Fitting a nanobody to a DUF424 domain-containing protein

How can a binder cover greasy side chains while satisfying the charges and backbone groups around them? That is the problem posed by this site on a DUF424 domain-containing protein from unclassified Candidatus Micrarchaeota. Aromatic and aliphatic residues share the surface with arginines, glutamates and strands that offer hydrogen bonds.

The target sequence is: MFCRVHERFEADGSVTRVAAVCDAKLLGKKFESGGRVLDLKVHRSFYEGKRASAKEVLELLGGCKSANLVGEKAVACGKKAFGRAPSYKIKGVPVLLVFKA

Our starting binder is a nanobody of 125 residues: QVQLQESGGGLVQPGGSLRLSCAASGFSFSSYVMSWVRQAPGEGREWVSYISGFGIITYYADSVKGRFTIARDNVKNTLYLLMDSLKSDDTAVYYCARSVNRYFTPDEDAGSYVWGQGTQVTVSS

Folding the sequences together gives this model.
């Protein structure tokens, strides 16, 4: 998997860490289904930081309040770290967008 | 509290272009899927487009695909709809909408939405 951490500036002036995690085989690809678009070509840099194992991703997610996860491996990690949260598929590719309160 | 204010509507000729804006305040903007929804006279609401919190997922209705572009600026807390090649069928009130729940897309959440006041777009020769 590839992973990267982004900082989000909240309206109250606080900073939230946002994890971006993607299965490595999906980077640089675009998926469309039913009018929905998942574009990992335009958004490659959002995910492409360092290569990481599932254990390294789970450790990373423990330090983040938010995650944008794409692919079977990435979403499985996100479900472990954030509990049951709704996920969906675009062209058979699972996606999980989650925020921890 | 939560506020959504649309702007940028107006009268335009067929083939013309408009840029709609939605200024958002009172919530963590990047945590929500944002939508543009239109309502033509005598019609139901049509989901035109939506965009995920960081823009990785977009949706376009078949009626606008290739002509409309949704975008967001999470620094300015502003949602955009760039409308090109406008036709008379695009005449409607355009609403900015936020899902009630964080990260839920319109197809995942059948619940309520927070709505703006709307901006009129009129396409006529």
């Amino acid at each position: 998997m590839f992973c990267r951490v982004h900082e989000r500036f909240e309206a109250d002036g606080s900073v939230t860490r946002v994890a971006a995690v993607c299965d490595a085989k999906l980077l640089g690809k675009k998926f469309e289904s039913g009018g929905r678009v998942l574009d990992l070509k335009v958004h490659r840099s959002f995910y492409e930081g360092k290569r990481a194992s599932a254990k390294e991703v789970l450790e990373l997610l423990g330090g983040c309040k938010s995650a944008n996860l794409v692919g079977e491996k990435a979403v499985a990690c996100g479900k472990k770290a954030f509990g049951r949260a709704p996920s969906y598929k675009i062209k058979g590719v699972p996606v999980l967008l989650v925020f921890k309160a | 509290q939560v506020q959504l204010q649309e702007s940028g509507g107006g009268l335009v000729q067929p083939g013309g272009s408009l840029r709609l804006s939605c200024a958002a305040s009172g919530f963590s903007f990047s945590s929500y899927v944002m939508s543009w929804v239109r309502q033509a006279p005598g019609e139901g609401r049509e989901w035109v487009s939506y965009i995920s919190g960081f823009g990785i997922i977009t949706y376009y209705a078949d009626s606008v695909k290739g002509r409309f572009t949704i975008a967001r600026d999470n620094v300015k807390n502003t949602l955009y709809l760039l409308m090109d090649s406008l036709k008379s069928d695009d005449t409607a009130v355009y609403y900015c909408a936020r899902s009630v729940n964080r990260y839920f897309t319109p197809d995942e959440d059948a619940g309520s939405y927070v709505w703006g006041q709307g901006t009129q777009v009129t396409v006529s020769s």

All structures and outcomes here are computed predictions about the interface, not measurements. Numbering runs sequentially along each chain and follows no antibody scheme.

At the start, the binder's CDR2 loop sets Phe54, Ile56 and Ile57 against largely hydrophobic target surface. CDR1 hydrogen-bonds to target Arg8 and Glu10, while CDR3 reaches target Tyr88, Leu97 and Phe99. Each design makes one or more swaps in the parent sequence, meaning the best binder so far, and is compared with it.

Problem: Is Glu108Phe predicted to impair binding to the target?

Solution: No, predicted binding improves, and the swap is kept. Glu108 in CDR3 rests against target Tyr88, whereas the phenylalanine finds no lasting partner. Binder Phe104 now meets target Tyr88 and Leu97, although binder Tyr103 leaves target Leu97 and Phe99, and binder Asp107 loses its salt bridge to target Arg36. The benefit seems indirect, perhaps a resettling of the loop.

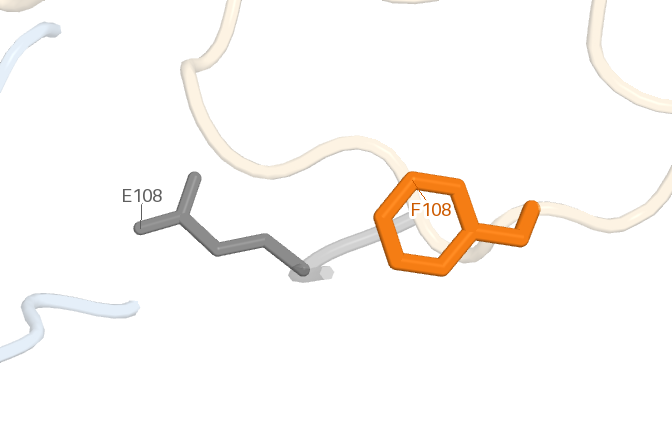
Glu108Phe is shown with the old binder laid onto the new pose, the old side chain gray and the new orange, while target residues, blue in other close-ups, are too distant to draw. Here and below, any dashes link polar atoms that lie close in one sampled model; the text goes by what most predictions agree on, which may be fewer bonds.

Problem: Would you expect Val33Thr+Ile56Val to destabilise the binder–target complex?

Solution: No, the complex is likely stabilised, and both swaps enter the parent sequence. Position 33 in CDR1 has no persistent target contact before or after. Val56, like the isoleucine, touches target His43, Phe46 and Tyr47 and shares a backbone hydrogen bond with target Asp39. The smaller side chain may fit more easily, but these unchanged contacts cannot say which swap helps.

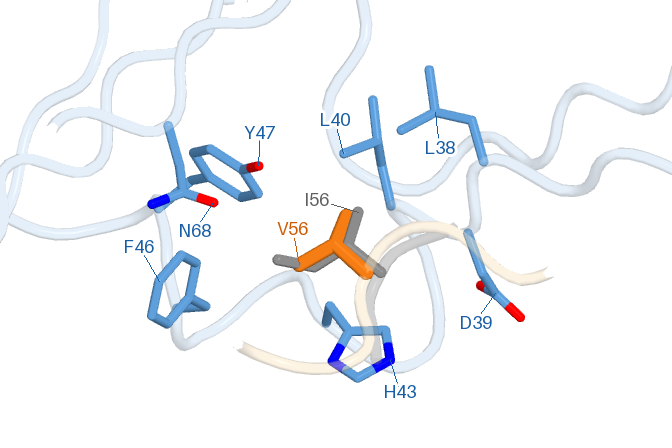
Ile56Val is shown with target residues including Asp39, His43, Phe46 and Tyr47.

Problem: Is the Phe54Ile variant predicted to be the better binder here?

Solution: No, it is predicted worse, so Phe54 stays. This CDR2 ring spans target Arg8, Val18 and Phe46, while isoleucine reaches only Phe46. Binder Val56 also loses touch with target Phe46. A broad, flat ring probably covers this patch better, and a new salt bridge from binder Arg102 to target Glu10 does not make up the difference.

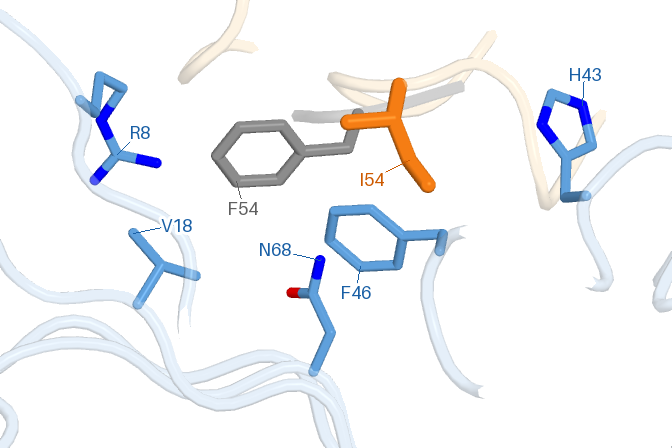
Phe54Ile is shown with target Arg8, Val18, His43, Phe46 and Asn68.

Problem: For binding to the target, is Gly55Gln+Tyr103Met an upgrade or a downgrade?

Solution: A large predicted downgrade, and neither swap is kept. Gln55 preserves the backbone hydrogen bond to target His43. In CDR3, Tyr103 lies against target Pro86 and Val98, but methionine only grazes target Phe99. Binder Val56 also loses its backbone bond to target Asp39, and binder Ile57 leaves target Val95. Losing the ring, glycine's backbone freedom, or both could be responsible.

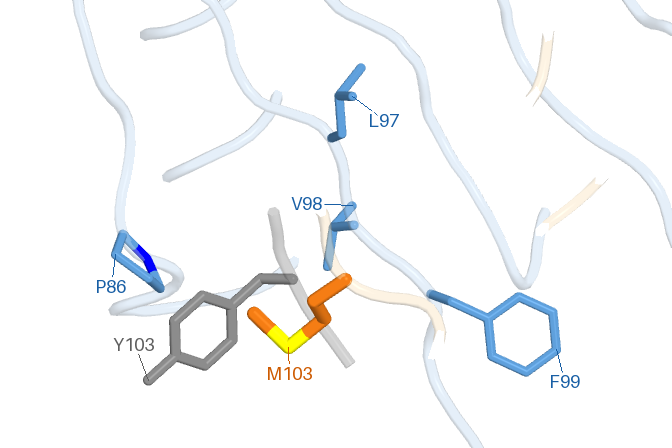
Tyr103Met is shown with target Pro86, Leu97, Val98 and Phe99.

Problem: Does Val56Leu impair modelled binding?

Solution: Yes, modelled binding is severely impaired, and valine remains. Leucine keeps target His43 and Tyr47 and adds Leu38, but gives up Phe46 and the backbone bond to Asp39. Next door, binder Ile57 loses target Val95. Leucine is longer and branches farther from the backbone, so it plausibly pushes CDR2 out of place.

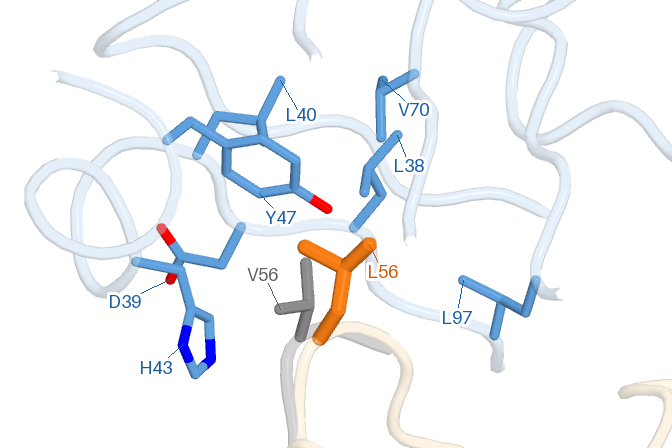
Val56Leu is shown with target residues including Leu38, Asp39, His43 and Tyr47.

Problem: Would you expect Val56Lys+Phe104Thr to destabilise the complex?

Solution: Yes, it is likely destabilised by a wide margin, and the design is dropped. In the parent sequence, Val56 sits among the target's His43, Phe46 and Tyr47, while binder Phe104 touches target Tyr88 and Leu97 and bonds to the latter's backbone. The variant cannot be placed reliably, so its contacts are unknown. Burying a charge and removing a ring are both plausible costs.

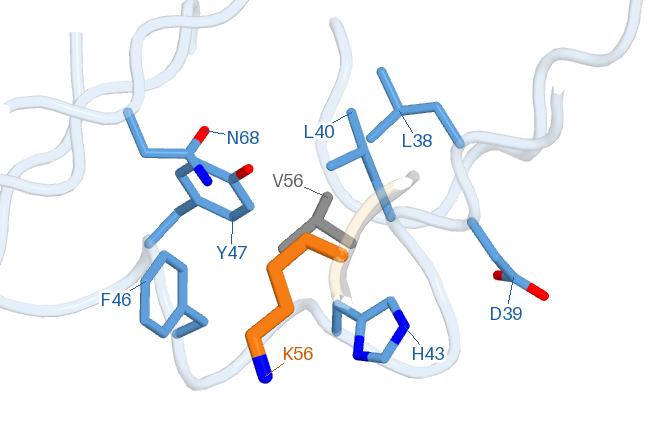
Val56Lys is shown with target residues including His43, Phe46 and Tyr47.

Problem: Is Ser28Thr+Asn101Gly predicted to make the better binder?

Solution: No, it is predicted worse, and the parent sequence stands. Ser28 in CDR1 hydrogen-bonds to target Glu10, whereas threonine merely leans on it. Position 101 in CDR3 has no steady partner either way, though glycine may loosen the loop. Binder Ile57 and Tyr103 gain target Leu38 and Ala85 respectively, so added contact alone is no guarantee of improvement.

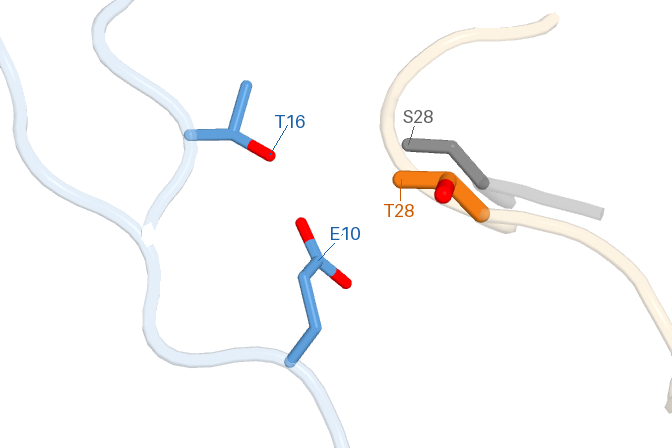
Ser28Thr is shown with target Glu10 and Thr16.

Problem: Is Ser31Asp+Val56Lys an upgrade or a downgrade for binding?

Solution: A steep predicted downgrade, so both swaps are discarded. Ser31 in CDR1 normally touches target Phe99, and binder Val56 meets the target's aromatic cluster around Phe46. No trustworthy arrangement emerges for the variant. Each swap brings a charge to a position facing aromatic surface, where shedding water would be costly. Lys56 is common to both unplaceable designs, which makes it a suspect, but it is not tested alone.

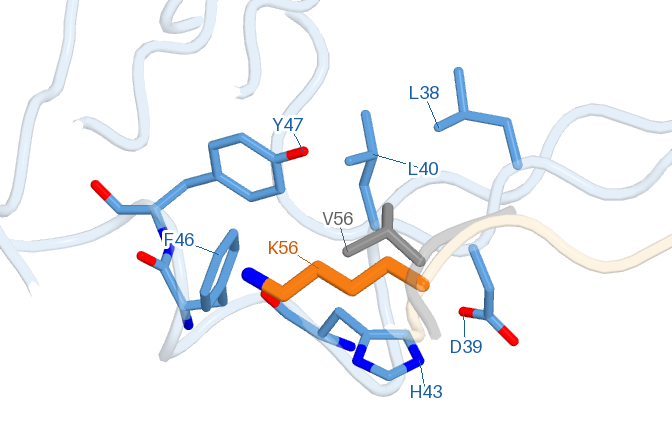
Val56Lys is shown with the variant laid onto the earlier design's pose, near target Asp39, His43, Phe46 and Tyr47.

Problem: Does Arg102Lys+Pro106Leu impair binding?

Solution: No; predicted binding is left about intact, and the parent sequence is retained. Lys102 in CDR3 reproduces arginine's packing and backbone hydrogen bond with target Phe99. Leu106 keeps proline's contact with target Tyr88 and extends to Arg36, while the backbone of binder Phe104 gains a bond to that tyrosine. The additions bring no clear advantage.

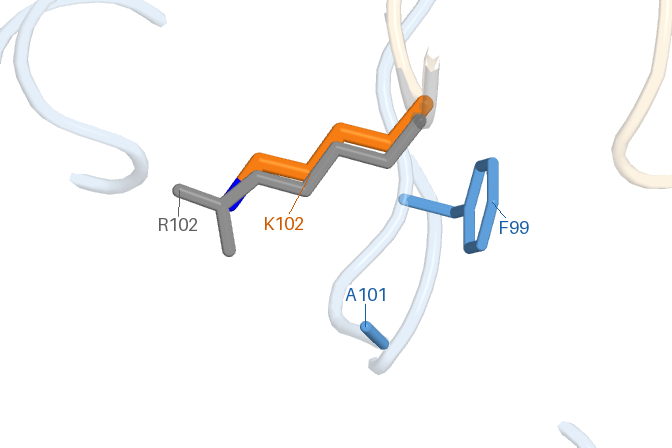
Arg102Lys is shown with target Phe99 and Ala101.

Problem: Would you expect Arg102Ile+Phe104His to make the complex less stable?

Solution: No, stability likely stays about the same, and the swaps are not adopted. Ile102 touches target Val98 and Phe99 but lacks arginine's backbone bond to Phe99. His104 keeps target Tyr88 while losing both packing and backbone bonding with Leu97. New nonpolar contact, including binder Tyr103 against target Ala85, may offset these losses.

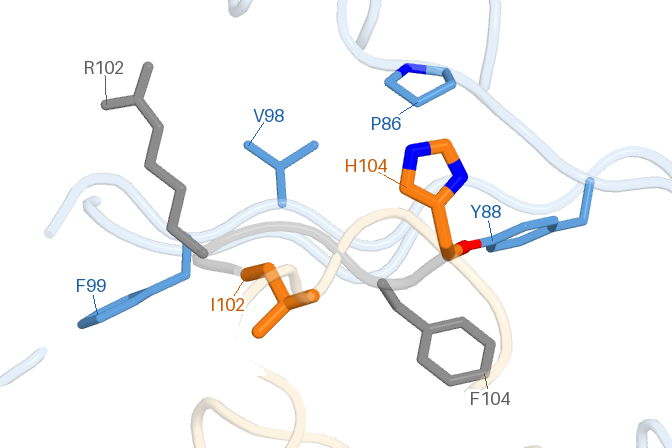
Arg102Ile+Phe104His is shown with the old binder laid onto the new pose, beside target Pro86, Tyr88, Val98 and Phe99.

Problem: Is the Ser31Gly+Tyr50Arg variant predicted to be the better binder?

Solution: No, it is predicted far worse and is set aside. Serine at 31 sits against target Phe99, which glycine scarcely reaches. Tyr50 in CDR2 lies against target Arg36, whereas Arg50 holds no stable contact. An aromatic ring suits a neighbouring positive charge, and another arginine would probably be repelled, although either swap may contribute.

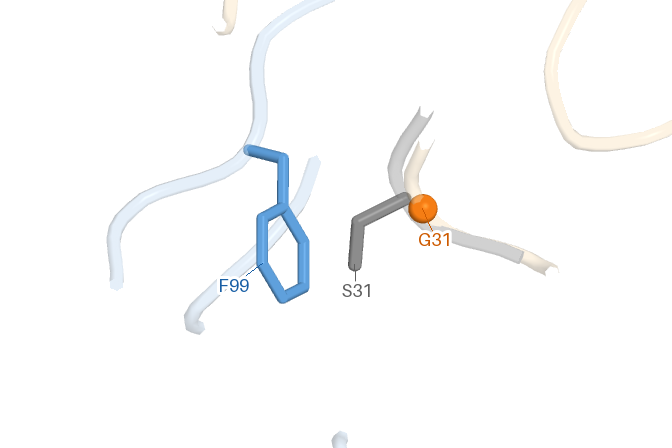
Ser31Gly is shown with target Phe99.

Problem: For binding, is Ser28Thr+Ser31Ala an upgrade or a downgrade?

Solution: A predicted upgrade, and this becomes the parent sequence. Position 28 trades its hydrogen bond to target Glu10 for packing against target Phe99, which Ala31 touches as serine did. Hydrogen bonds also appear from binder Tyr50 to target Arg36 and from binder Arg102 to the backbone of target Lys100. A less polar CDR1 may suit the target's ring. Since Ser28Thr also appeared in a poorer design, we cannot credit it alone.

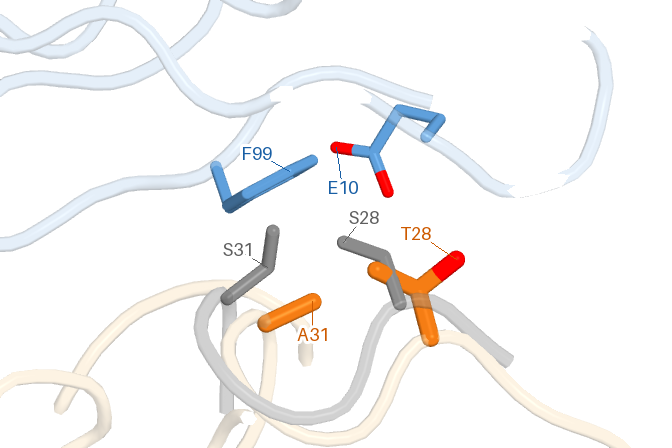
Ser28Thr+Ser31Ala is shown with target Glu10 and Phe99.

Problem: Does Tyr103Ile+Pro106Asp impair binding to the target?

Solution: Yes, computed binding is impaired, and neither swap goes forward. Ile103 retains tyrosine's contacts with target Pro86 and Val98 and adds Ala85. Asp106 forms a salt bridge to target Arg36 in place of proline's packing against Arg36 and Tyr88, and binder Arg102 loses its bond to target Lys100. The ion pair may not repay the loss of proline's rigidity or tyrosine's ring.

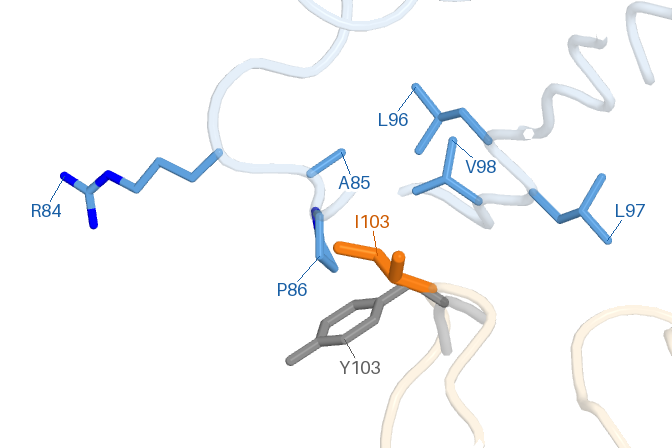
Tyr103Ile is shown with target residues including Ala85, Pro86 and Val98.

Problem: Would you expect Val56Ile to destabilise the complex?

Solution: Yes, the complex is likely destabilised, so valine stays. Isoleucine keeps target Phe46 and Tyr47 and adds His43. However, binder Thr28 and Ala31 leave target Phe99, the threonine turning to target Arg8 and Glu10, and binder Arg102 loses its backbone bond to Phe99. One extra carbon may shift how the whole binder sits. This reversal isolates position 56 and suggests that valine contributed to the earlier gain.

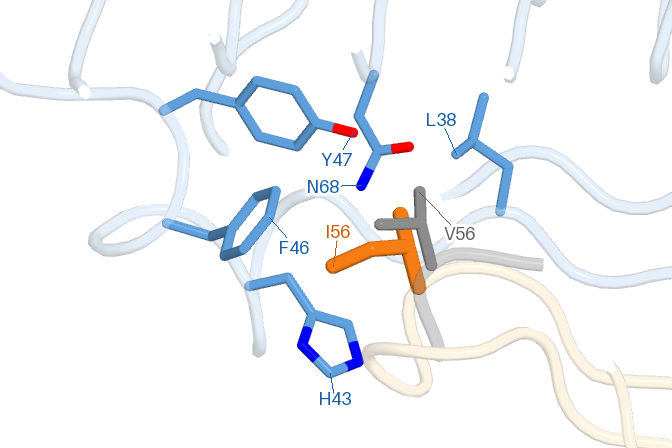
Val56Ile is shown with target Leu38, His43, Phe46, Tyr47 and Asn68.

Problem: Is Phe54Ser predicted to give the better binder?

Solution: No, it is predicted worse, and phenylalanine is retained. The ring now covers target Arg8, Val18, Phe46 and Phe99. Serine keeps only Phe46 of these, while adding a hydrogen bond to target Asn68. Binder Thr28 and Ala31 lose target Phe99, and binder Val56 loses target Phe46. As with isoleucine here, reduced coverage is the likely cost.

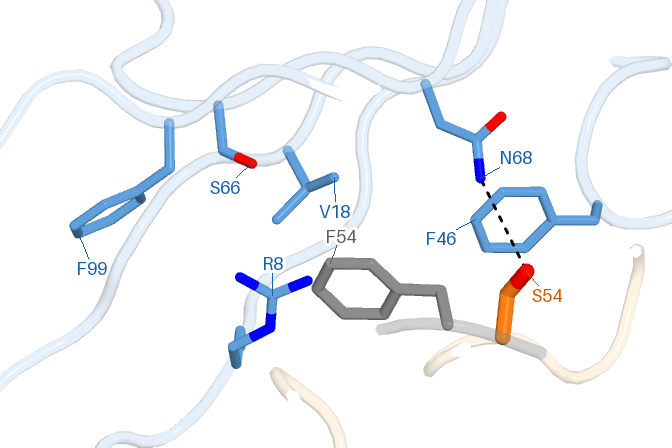
Phe54Ser is shown with target residues including Arg8, Val18, Phe46, Asn68 and Phe99.

Problem: Is the Ile57Phe+Phe104Arg variant an upgrade or a downgrade?

Solution: A major predicted downgrade, leaving the parent sequence unchanged. Phe57 keeps isoleucine's contacts with target Ile90, Val95 and Leu97 and adds Leu38 and Val70. Arg104 finds no lasting partner, forfeiting phenylalanine's packing and backbone bond with target Leu97. Binder Thr28, Ala31 and Arg102 also lose interactions with target Phe99. Crowding at 57 or charge at 104 could each explain this.

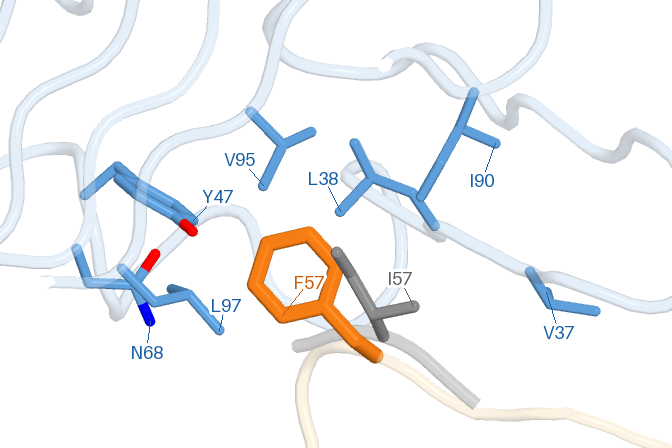
Ile57Phe is shown with target residues including Leu38, Ile90, Val95 and Leu97.

Problem: Does Ala31Ile+Gly55Thr impair binding?

Solution: Yes, predicted binding is impaired, and the swaps are not kept. Ile31 holds target Phe99 and adds Ser66, while Thr55 preserves the backbone bond to target His43. Binder Tyr32 gains target Phe99 as binder Thr28 loses it, and binder Arg102 lets go of target Lys100 and Ala101. Extra bulk at either small position may disturb the fit, though the mixed contacts do not settle the cause.

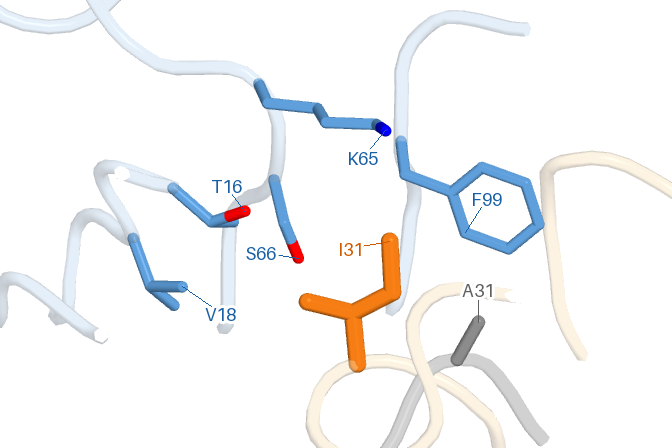
Ala31Ile is shown with target residues including Val18, Ser66 and Phe99.

The best design overall carries Ser28Thr+Ser31Ala+Val33Thr+Ile56Val+Glu108Phe. It is predicted to bind far better than the starting nanobody, and its interface is modelled with confidence.

Its sequence is: QVQLQESGGGLVQPGGSLRLSCAASGFTFSAYTMSWVRQAPGEGREWVSYISGFGVITYYADSVKGRFTIARDNVKNTLYLLMDSLKSDDTAVYYCARSVNRYFTPDFDAGSYVWGQGTQVTVSS

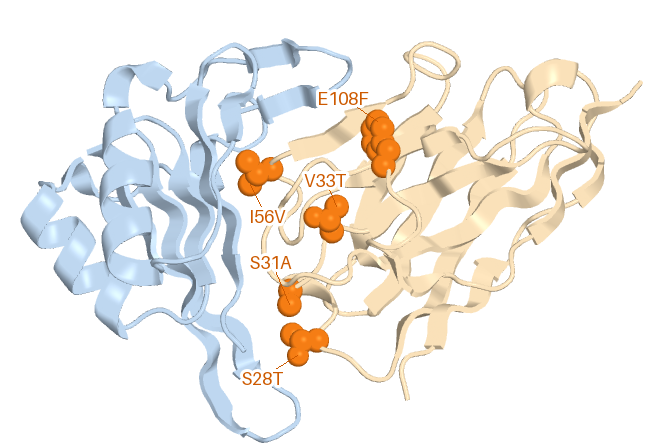
The whole final complex is shown with the target pale blue, the binder pale orange and the side chains that differ from the start as orange spheres.

What, then, does this target want? The predictions favour a closely fitted CDR2: an aromatic ring at 54, compact valine at 56 against target Phe46 and Tyr47, and Ile57 against target Ile90, Val95 and Leu97. Binder Gly55 and Tyr50 also look worth keeping, though they, like Ile57, change only in paired swaps. Around this core, binder Thr58 and Tyr60 pair their backbones with target Val37 and Gly35, and binder Lys65 forms a salt bridge with target Glu32.

In CDR1, the predictions favour the small Thr28 and Ala31 together against target Phe99. In CDR3, they favour phenylalanine over glutamate at 108, apparently indirectly, and the best design keeps Tyr103 against target Pro86 and Val98 and Pro106 against target Arg36 and Tyr88. Binder positions 102 and 104 bond to the target's backbone but allow some variety: designs with lysine or isoleucine at 102, histidine at 104 or leucine at 106 come out comparable.

The predictions argue against losing the ring at 54, enlarging 56, or bringing charge to 31, 50, 56 or 104, although the evidence on charge comes from paired swaps. Above all, they favour preserving the existing packing over gaining a hydrogen bond or salt bridge at its expense.